# A minibinder against the cellobiose PTS EIIB component

A methionine projects from a short helix on the target, the cellobiose-specific EIIB component of the PTS system, offering a flexible, greasy handhold. The binder is a helical protein of 89 residues. Every structure and binding effect described here is computed, not measured.

Target sequence: MAERTIMLVCAAGMSTSLLVSKMQKAAEAEGIDADIFATAASDADAKLAEKNPDILMLGPQVRYMLSDFQKRVDIPVEVINMQDYGMMNGEKVLKEAEASIAKAN

Starting binder: SDEDRLERRVERLERRARALGLDPELLDVFLDLLILYVFNPDFLEDRNFARDFRDHFRREGYSRRDIRDFVRRMGDEDFERIYDLIMNQ

Here is the predicted structure of the unmutated complex.
Amino acid sequence: MAERTIMLVCAAGMSTSLLVSKMQKAAEAEGIDADIFATAASDADAKLAEKNPDILMLGPQVRYMLSDFQKRVDIPVEVINMQDYGMMNGEKVLKEAEASIAKAN
Amino acid sequence: SDEDRLERRVERLERRARALGLDPELLDVFLDLLILYVFNPDFLEDRNFARDFRDHFRREGYSRRDIRDFVRRMGDEDFERIYDLIMNQ
């Protein structure tokens, strides 16, 4: 079982598969034990119940869902920075996720 | 900054699509692609990447005409360019 679980949500899931891969590589390089996965917004509630993640990160195209998710869960919910998302900067996204998890604990 | 301009642009496109009653699923996909196009356009020139998006559209029941009509009604030059890169490769 991974030490922490990071869940990403986007509209269709295709672009975030690459971002997840880059985040996984960054975690491996830094020795971080993390389960990182993405799901479509329509599947989010089922995945939250199944995986019980430590943080929910929203793709910028679904940022309008932020307050709705914040009301429904007690973990950090954040919007991924547009530039980091567009550049597929897995290291910065992972670092932001780690910082938010640490702050919540 | 480029982030601030993109965020304001995304908001304008969201308002336009809503005002025109356009398909929200197509909007979300094209906004995703727009963000990629602005910061990393080489991804959209990848034939495998383009094919995966075309396959997604087919699985969801969108015809090429459905997508072209959406893009033309949005009237955004980058949406037009993205359409060409994804659908005409």

That methionine is target M82. Each mutant is compared with the template, the best design so far, and every swap is in the binder.

## Helix 2 and its neighbors

The first mutant combines D28→N, N40→A, F49→Y and D52→S. D28 rests on target A11, while N40 grazes target G86 and M87, F49 grazes S15, and D52 grazes M14. What the set does, basically, is reduce predicted binding. N28 keeps target A11 and A40 still skims G86. Y49 and S52 settle against target M14, but binder H56 loses it. No single swap can be blamed.

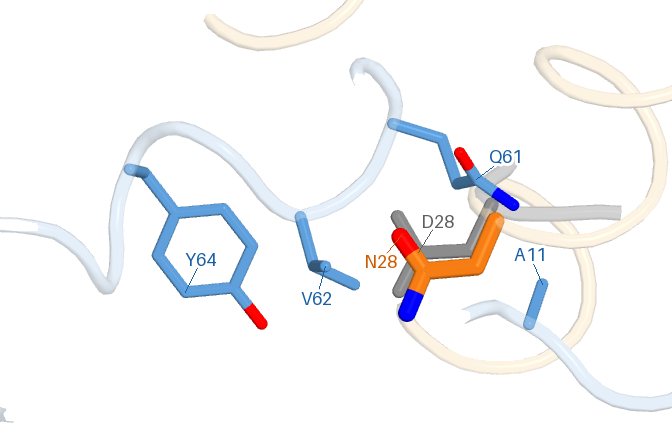
D28→N near target A11, Q61, V62 and Y64, with the old side chain gray, the new one orange and target residues blue. The close-ups each come from a single predicted structure, whose polar contacts are dashed; the text counts only contacts that most of the models share.

Next come L6→W, E7→V, D28→Y and L36→N. L6 and E7 lie against target M82, D28 against A11, and L36 against G86. Predicted binding after these swaps deteriorates sharply. The mutant has no reliable placement on the target, so its contacts cannot be read. Added bulk or the loss of a hydrophobic leucine might be responsible.

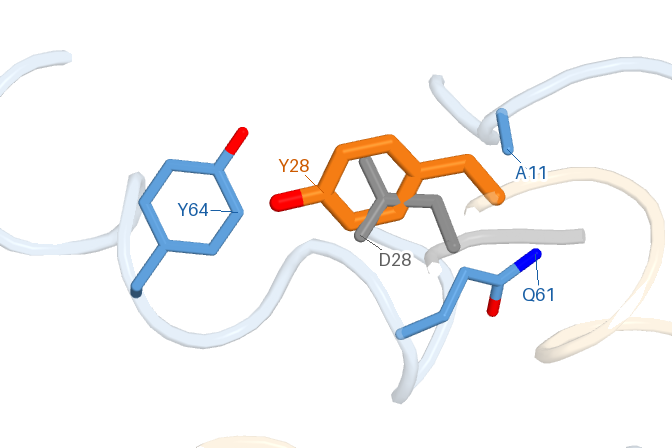
D28→Y with target A11, Q61 and Y64.

## The rim at helices 1 and 4

E3→F replaces a helix 1 glutamate that hydrogen-bonds to target N81. Flag on this swap: possible no-op for predicted affinity. The ring leans on target Q83 instead, apparently trading one modest contact for another.

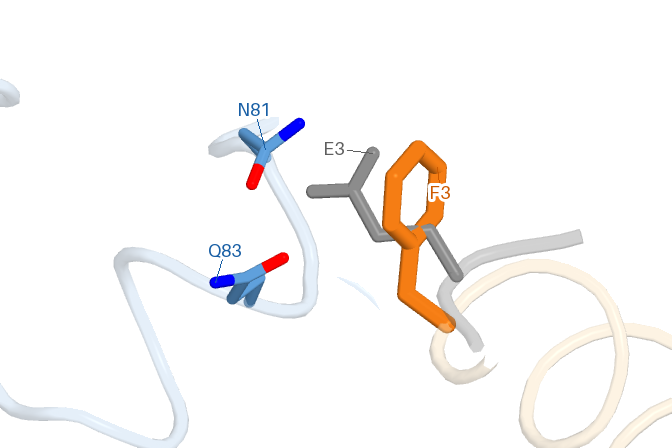
E3→F beside target N81 and Q83.

E11→D shortens a helix 1 residue that forms a salt bridge with target R63. What it does, basically, is leave predicted binding as it was. D11 keeps the bridge, probably because the long arginine can accommodate a shorter partner.

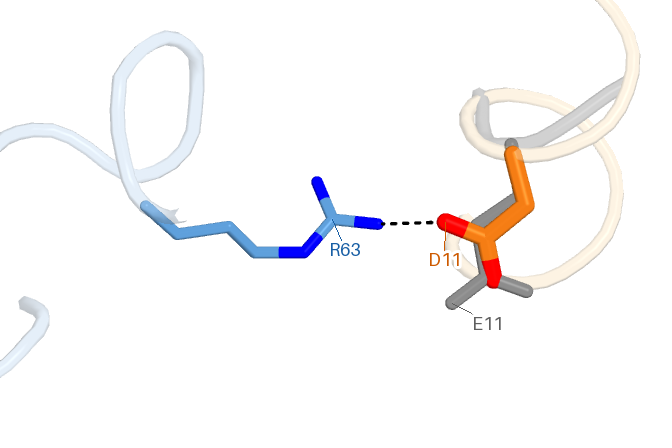
E11→D beside target R63.

F53→T removes a helix 4 ring that sits against target M14. Modelled binding remains comparable. T53 still reaches target M14, though binder F43 loses target M88. A large ring seems optional here.

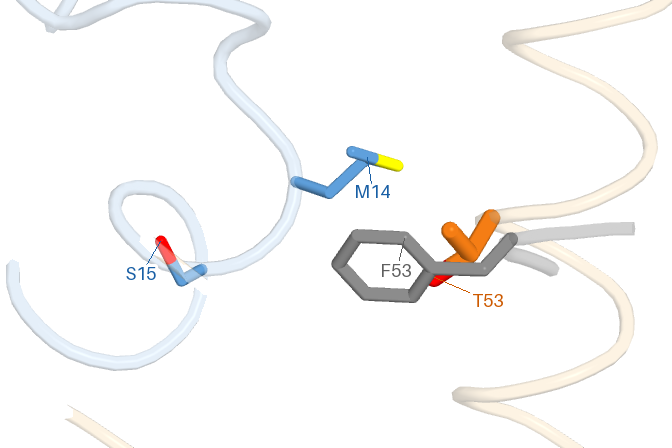
F53→T with target M14 and S15.

## The face around target Y85 and G86

D32→V changes a helix 2 aspartate that hydrogen-bonds to target S15 and Y85 and also lies against Y85. Flag on this swap: a large predicted affinity loss. Valine still touches target Y85 but cannot make the hydrogen bonds. The serine and tyrosine are probably left enclosed without a polar partner.

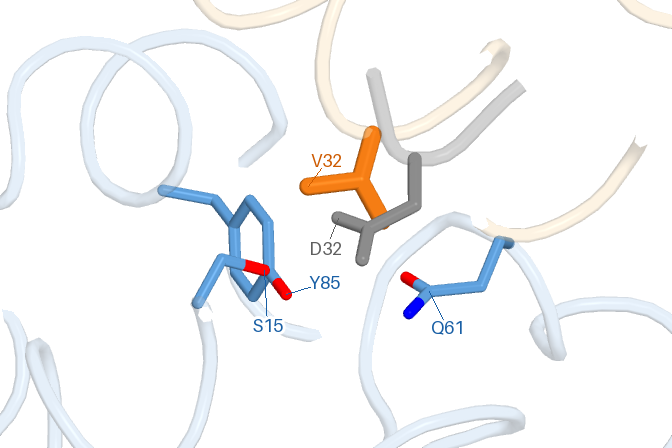
D32→V among target S15, Q61 and Y85.

F39→T alters the helix 2 ring that spans target M82, Q83, G86 and M87. What it does, basically, is weaken predicted binding. T39 reaches only target Q83 and G86, and binder N40 picks up M87. Threonine looks too small to cover the flat patch left by the target's glycine.

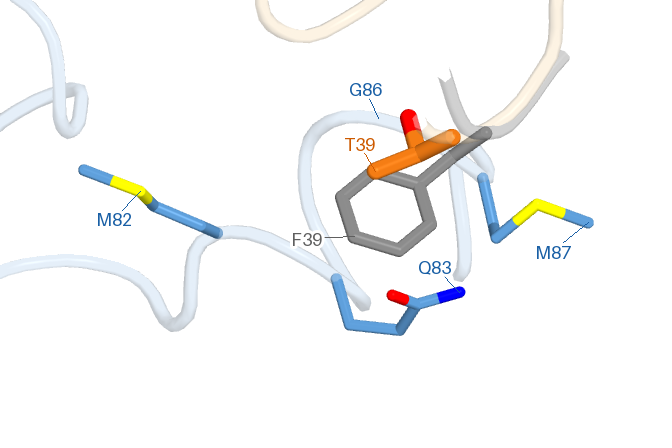
F39→T facing target M82, Q83, G86 and M87.

## Helix 1 and target M82

E3→Y again replaces the hydrogen-bond partner of target N81. Predicted binding stays comparable. Y3 both rests on and hydrogen-bonds to target Q83. With glutamate, phenylalanine and tyrosine faring alike, this position probably contributes little.

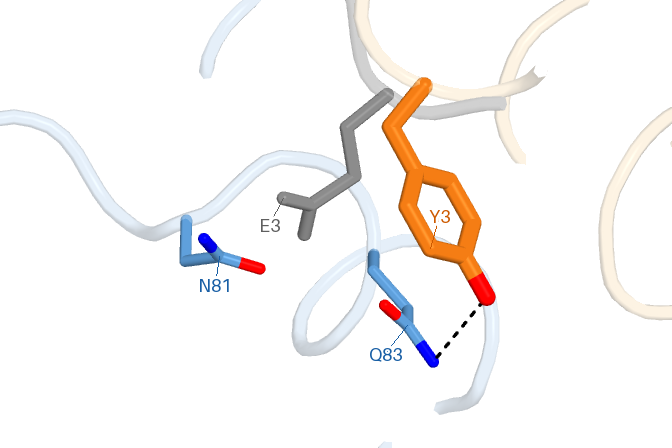
E3→Y beside target N81 and Q83.

L6→E puts a charge where leucine meets target M82. Flag on this swap: predicted affinity looks unchanged. E6 only brushes the methionine. Binder E14 also loses its bridge to target R63, F39 loses M87, and F43 loses M88. The contacts do not explain why this costs so little.

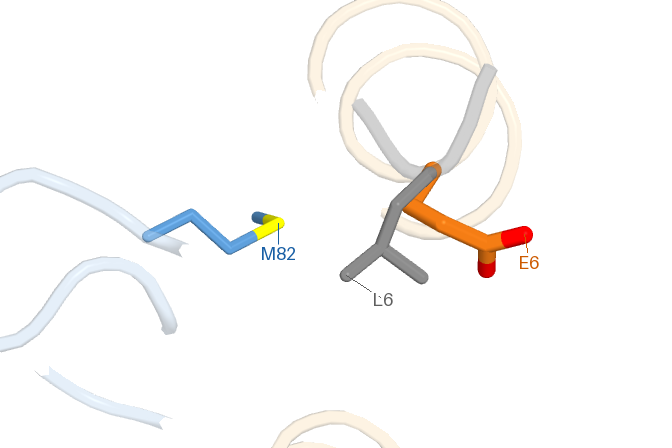
L6→E next to target M82.

V10→M lengthens another residue that touches target M82. What it does, basically, is boost predicted binding, and this mutant becomes the template. M10 keeps target M82, while binder E7 lets go of it and E3 loses its hydrogen bond to target N81. The longer, flexible chain plausibly fills the space beside M82 better than valine.

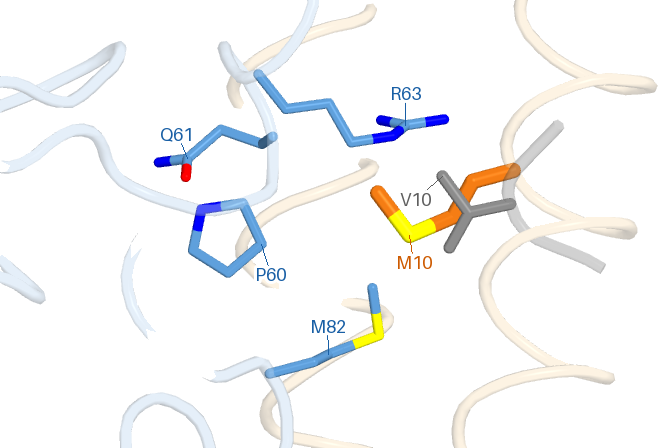
V10→M with target P60, Q61, R63 and M82.

## Helix 2 and the target loops

I35→V trims an isoleucine that, in the new template, nestles against target P60 and M82. Computed binding deteriorates. V35 no longer reaches target P60 and only skims M82, Y85 and G86. Removing a single carbon seems enough to loosen this hydrophobic fit.

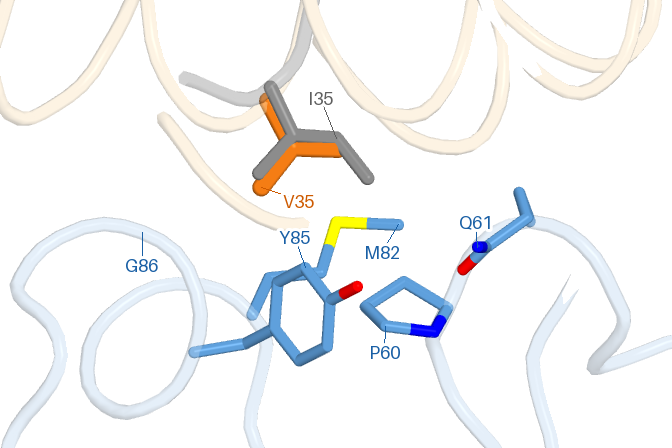
I35→V among target P60, Q61, M82, Y85 and G86.

Another mutant combines E3→Q, D28→A, F53→Q and Q89→N. In this template E3 touches target Q83, D28 hydrogen-bonds to Y64, F53 lies on M14, and Q89 has no lasting contact. Flag on the set: a predicted affinity loss. Q3, Q53 and binder H56 hydrogen-bond to the target backbone at Q83, M14 and A12, respectively. A28 touches target A11 without the Y64 bond, and N89 stays clear. Binder F49 and D52 gain target M14, while H56 loses it and D32 loses Q61. The new hydrogen bonds apparently do not repay the losses, but no swap is isolated.

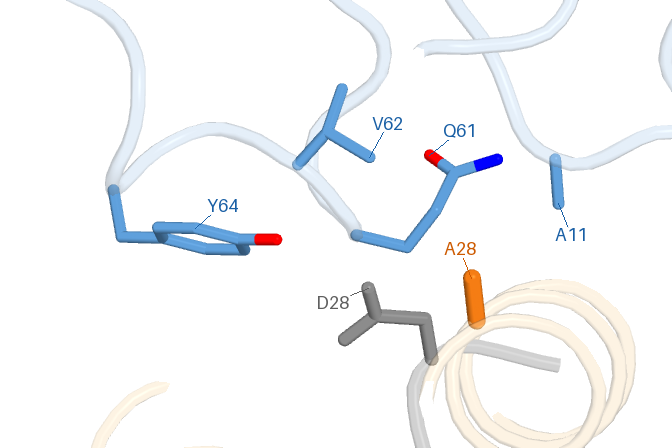
D28→A with target A11, Q61, V62 and Y64.

V29→R changes a helix 2 valine in slight contact with target A11 and A12. What it does, basically, is reduce predicted binding. R29 is just as loosely engaged, so it may bring bulk and charge without finding a partner.

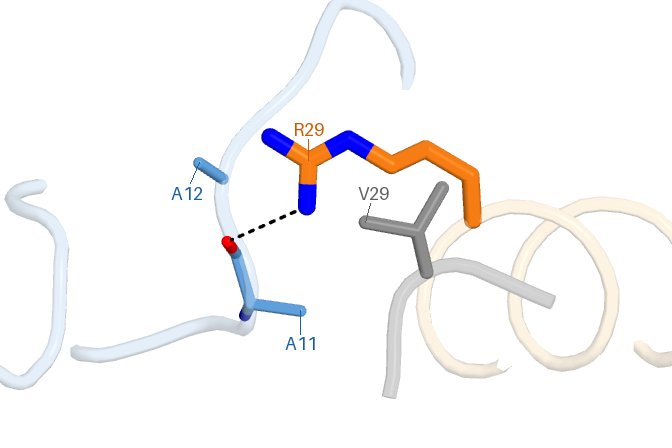
V29→R near target A11 and A12.

The next mutant carries D2→Q, D28→I, V29→R and D52→G. D2 has no lasting contact, D28 hydrogen-bonds to target Y64, V29 grazes A11 and A12, and D52 grazes M14. Predicted binding improves, and all four swaps enter the template. I28 fits against target A11, Q61 and V62, and R29 now hydrogen-bonds to the A12 backbone. Q2 stays clear, and G52 remains marginal. Binder F49 gains target M14, H56 shifts from M14 to G13, and D32 loses Q61.

Since V29→R alone was unfavorable, its companions matter. Isoleucine may suit the nonpolar surface of target A11 and V62 while helping to position the arginine, but that is untested.

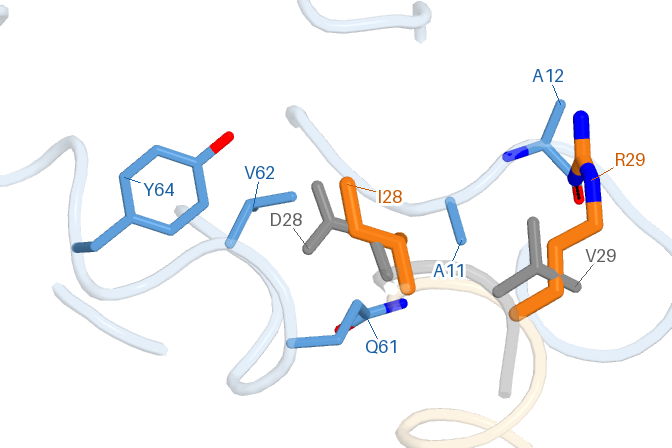
D28→I and V29→R with target A11, A12, Q61, V62 and Y64.

## The patches at target G86 and M14

F39→Y adds a hydroxyl to the ring covering target M82, Q83, G86 and M87. Flag on this swap: probably a no-op for predicted affinity. Y39 covers the same residues, and binder F49 gains target L18. Set beside the threonine mutant, this suggests that the broad ring is what counts.

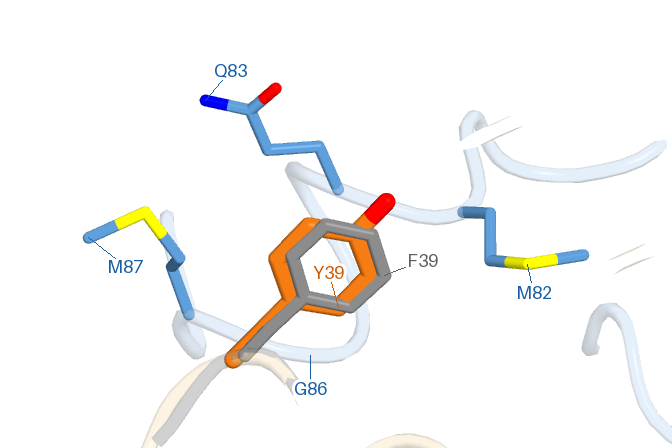
F39→Y facing target M82, Q83, G86 and M87.

N48→I replaces a helix 4 asparagine at the fringe of target M14. What it does, basically, is leave modelled binding where it was. I48 makes no lasting target contact, so its extra hydrophobic surface probably goes unused.

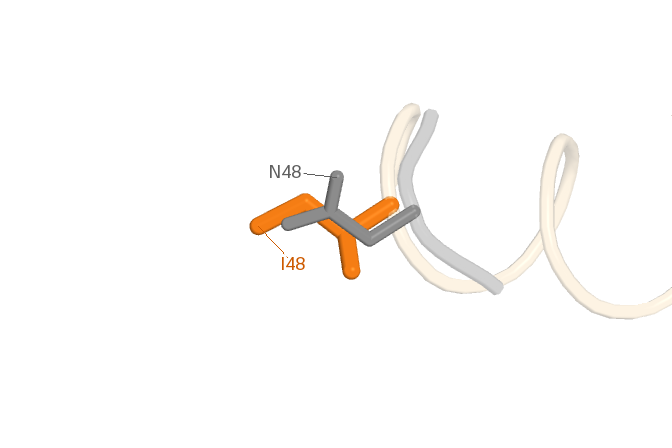
N48→I, with no target residue close enough to be drawn.

H56→D changes a helix 4 histidine lying against target A12 and G13. Predicted binding improves, making this the template. D56 keeps target G13 and hydrogen-bonds to the M14 backbone, while binder F49 gains target L18 and F53 gains S15. M14 begins a target helix, where exposed backbone NH groups tend to welcome a carboxylate, which may explain the gain.

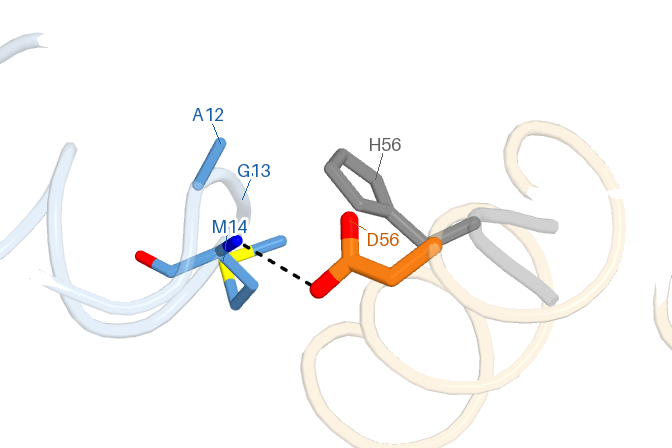
H56→D with target A12, G13 and M14.

## The center and the far side

I35→W enlarges the residue seated against target P60 and M82. Flag on this swap: a large predicted affinity loss. No dependable bound arrangement emerges. With valine apparently too small and tryptophan probably too bulky, the space seems closely matched to isoleucine.

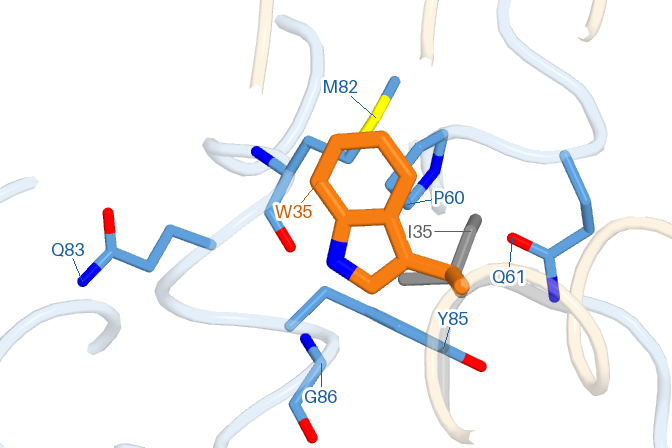
I35→W, laid onto the earlier design's pose, with target P60, Q61, M82, Q83, Y85 and G86.

F79→L changes a helix 6 residue with no lasting target contact. What it does, basically, is leave predicted binding unchanged. L79 also stays off the target, and the binder apparently tolerates the smaller hydrophobe.

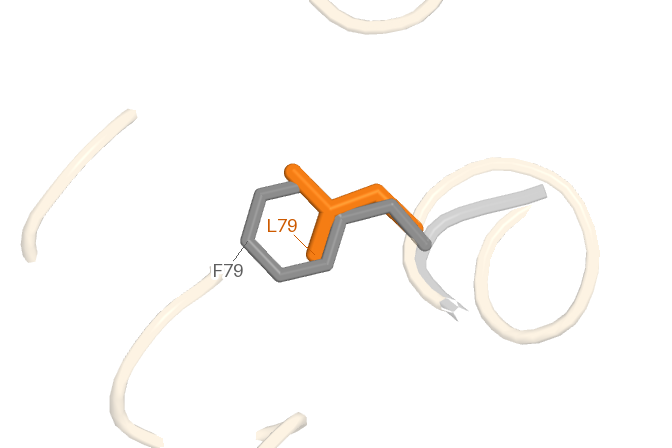
F79→L, with no target residue near enough to be drawn.

## What the target wants

The best design carries D2→Q, V10→M, D28→I, V29→R, D52→G and H56→D. Its predicted binding is far better than that of the starting binder, and its interface is modelled with confidence.

Final binder: SQEDRLERRMERLERRARALGLDPELLIRFLDLLILYVFNPDFLEDRNFARGFRDDFRREGYSRRDIRDFVRRMGDEDFERIYDLIMNQ

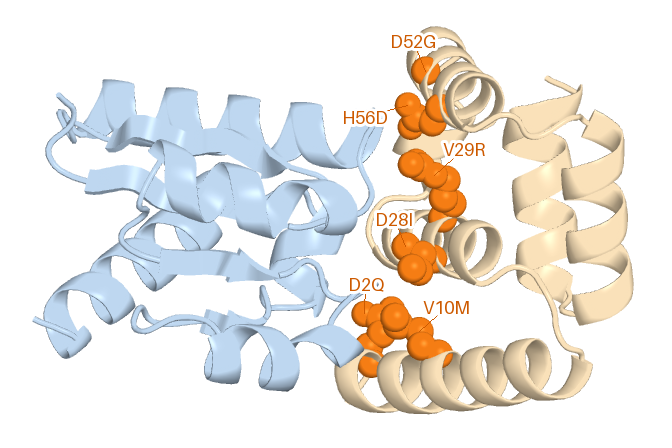
The final complex, target pale blue and binder pale orange, with side chains that differ from the start as orange spheres.

The predictions favor a fitted hydrophobic cluster around target M82. It takes methionine at binder 10, which also touches target R63 in the final design, isoleucine at 35 against target P60, and phenylalanine or tyrosine at 39 across target G86.

They also favor precisely placed carboxylates: binder D32 for target S15 and Y85, and D56 for the M14 backbone. Binder I28 and R29 engage the target loops around A11 and V62, though their support comes only from a combined mutant. Binder E7 and E14 pair with target R63, and F49 and F53 cover target M14. Binder positions 3, 6, 11, 48, 53 and 79 each tolerate the single swaps tried.

The predictions argue against removing the hydrogen bonds at binder 32, shrinking 35 or 39, crowding 35 with a large ring, and placing arginine at 29 without its accompanying swaps.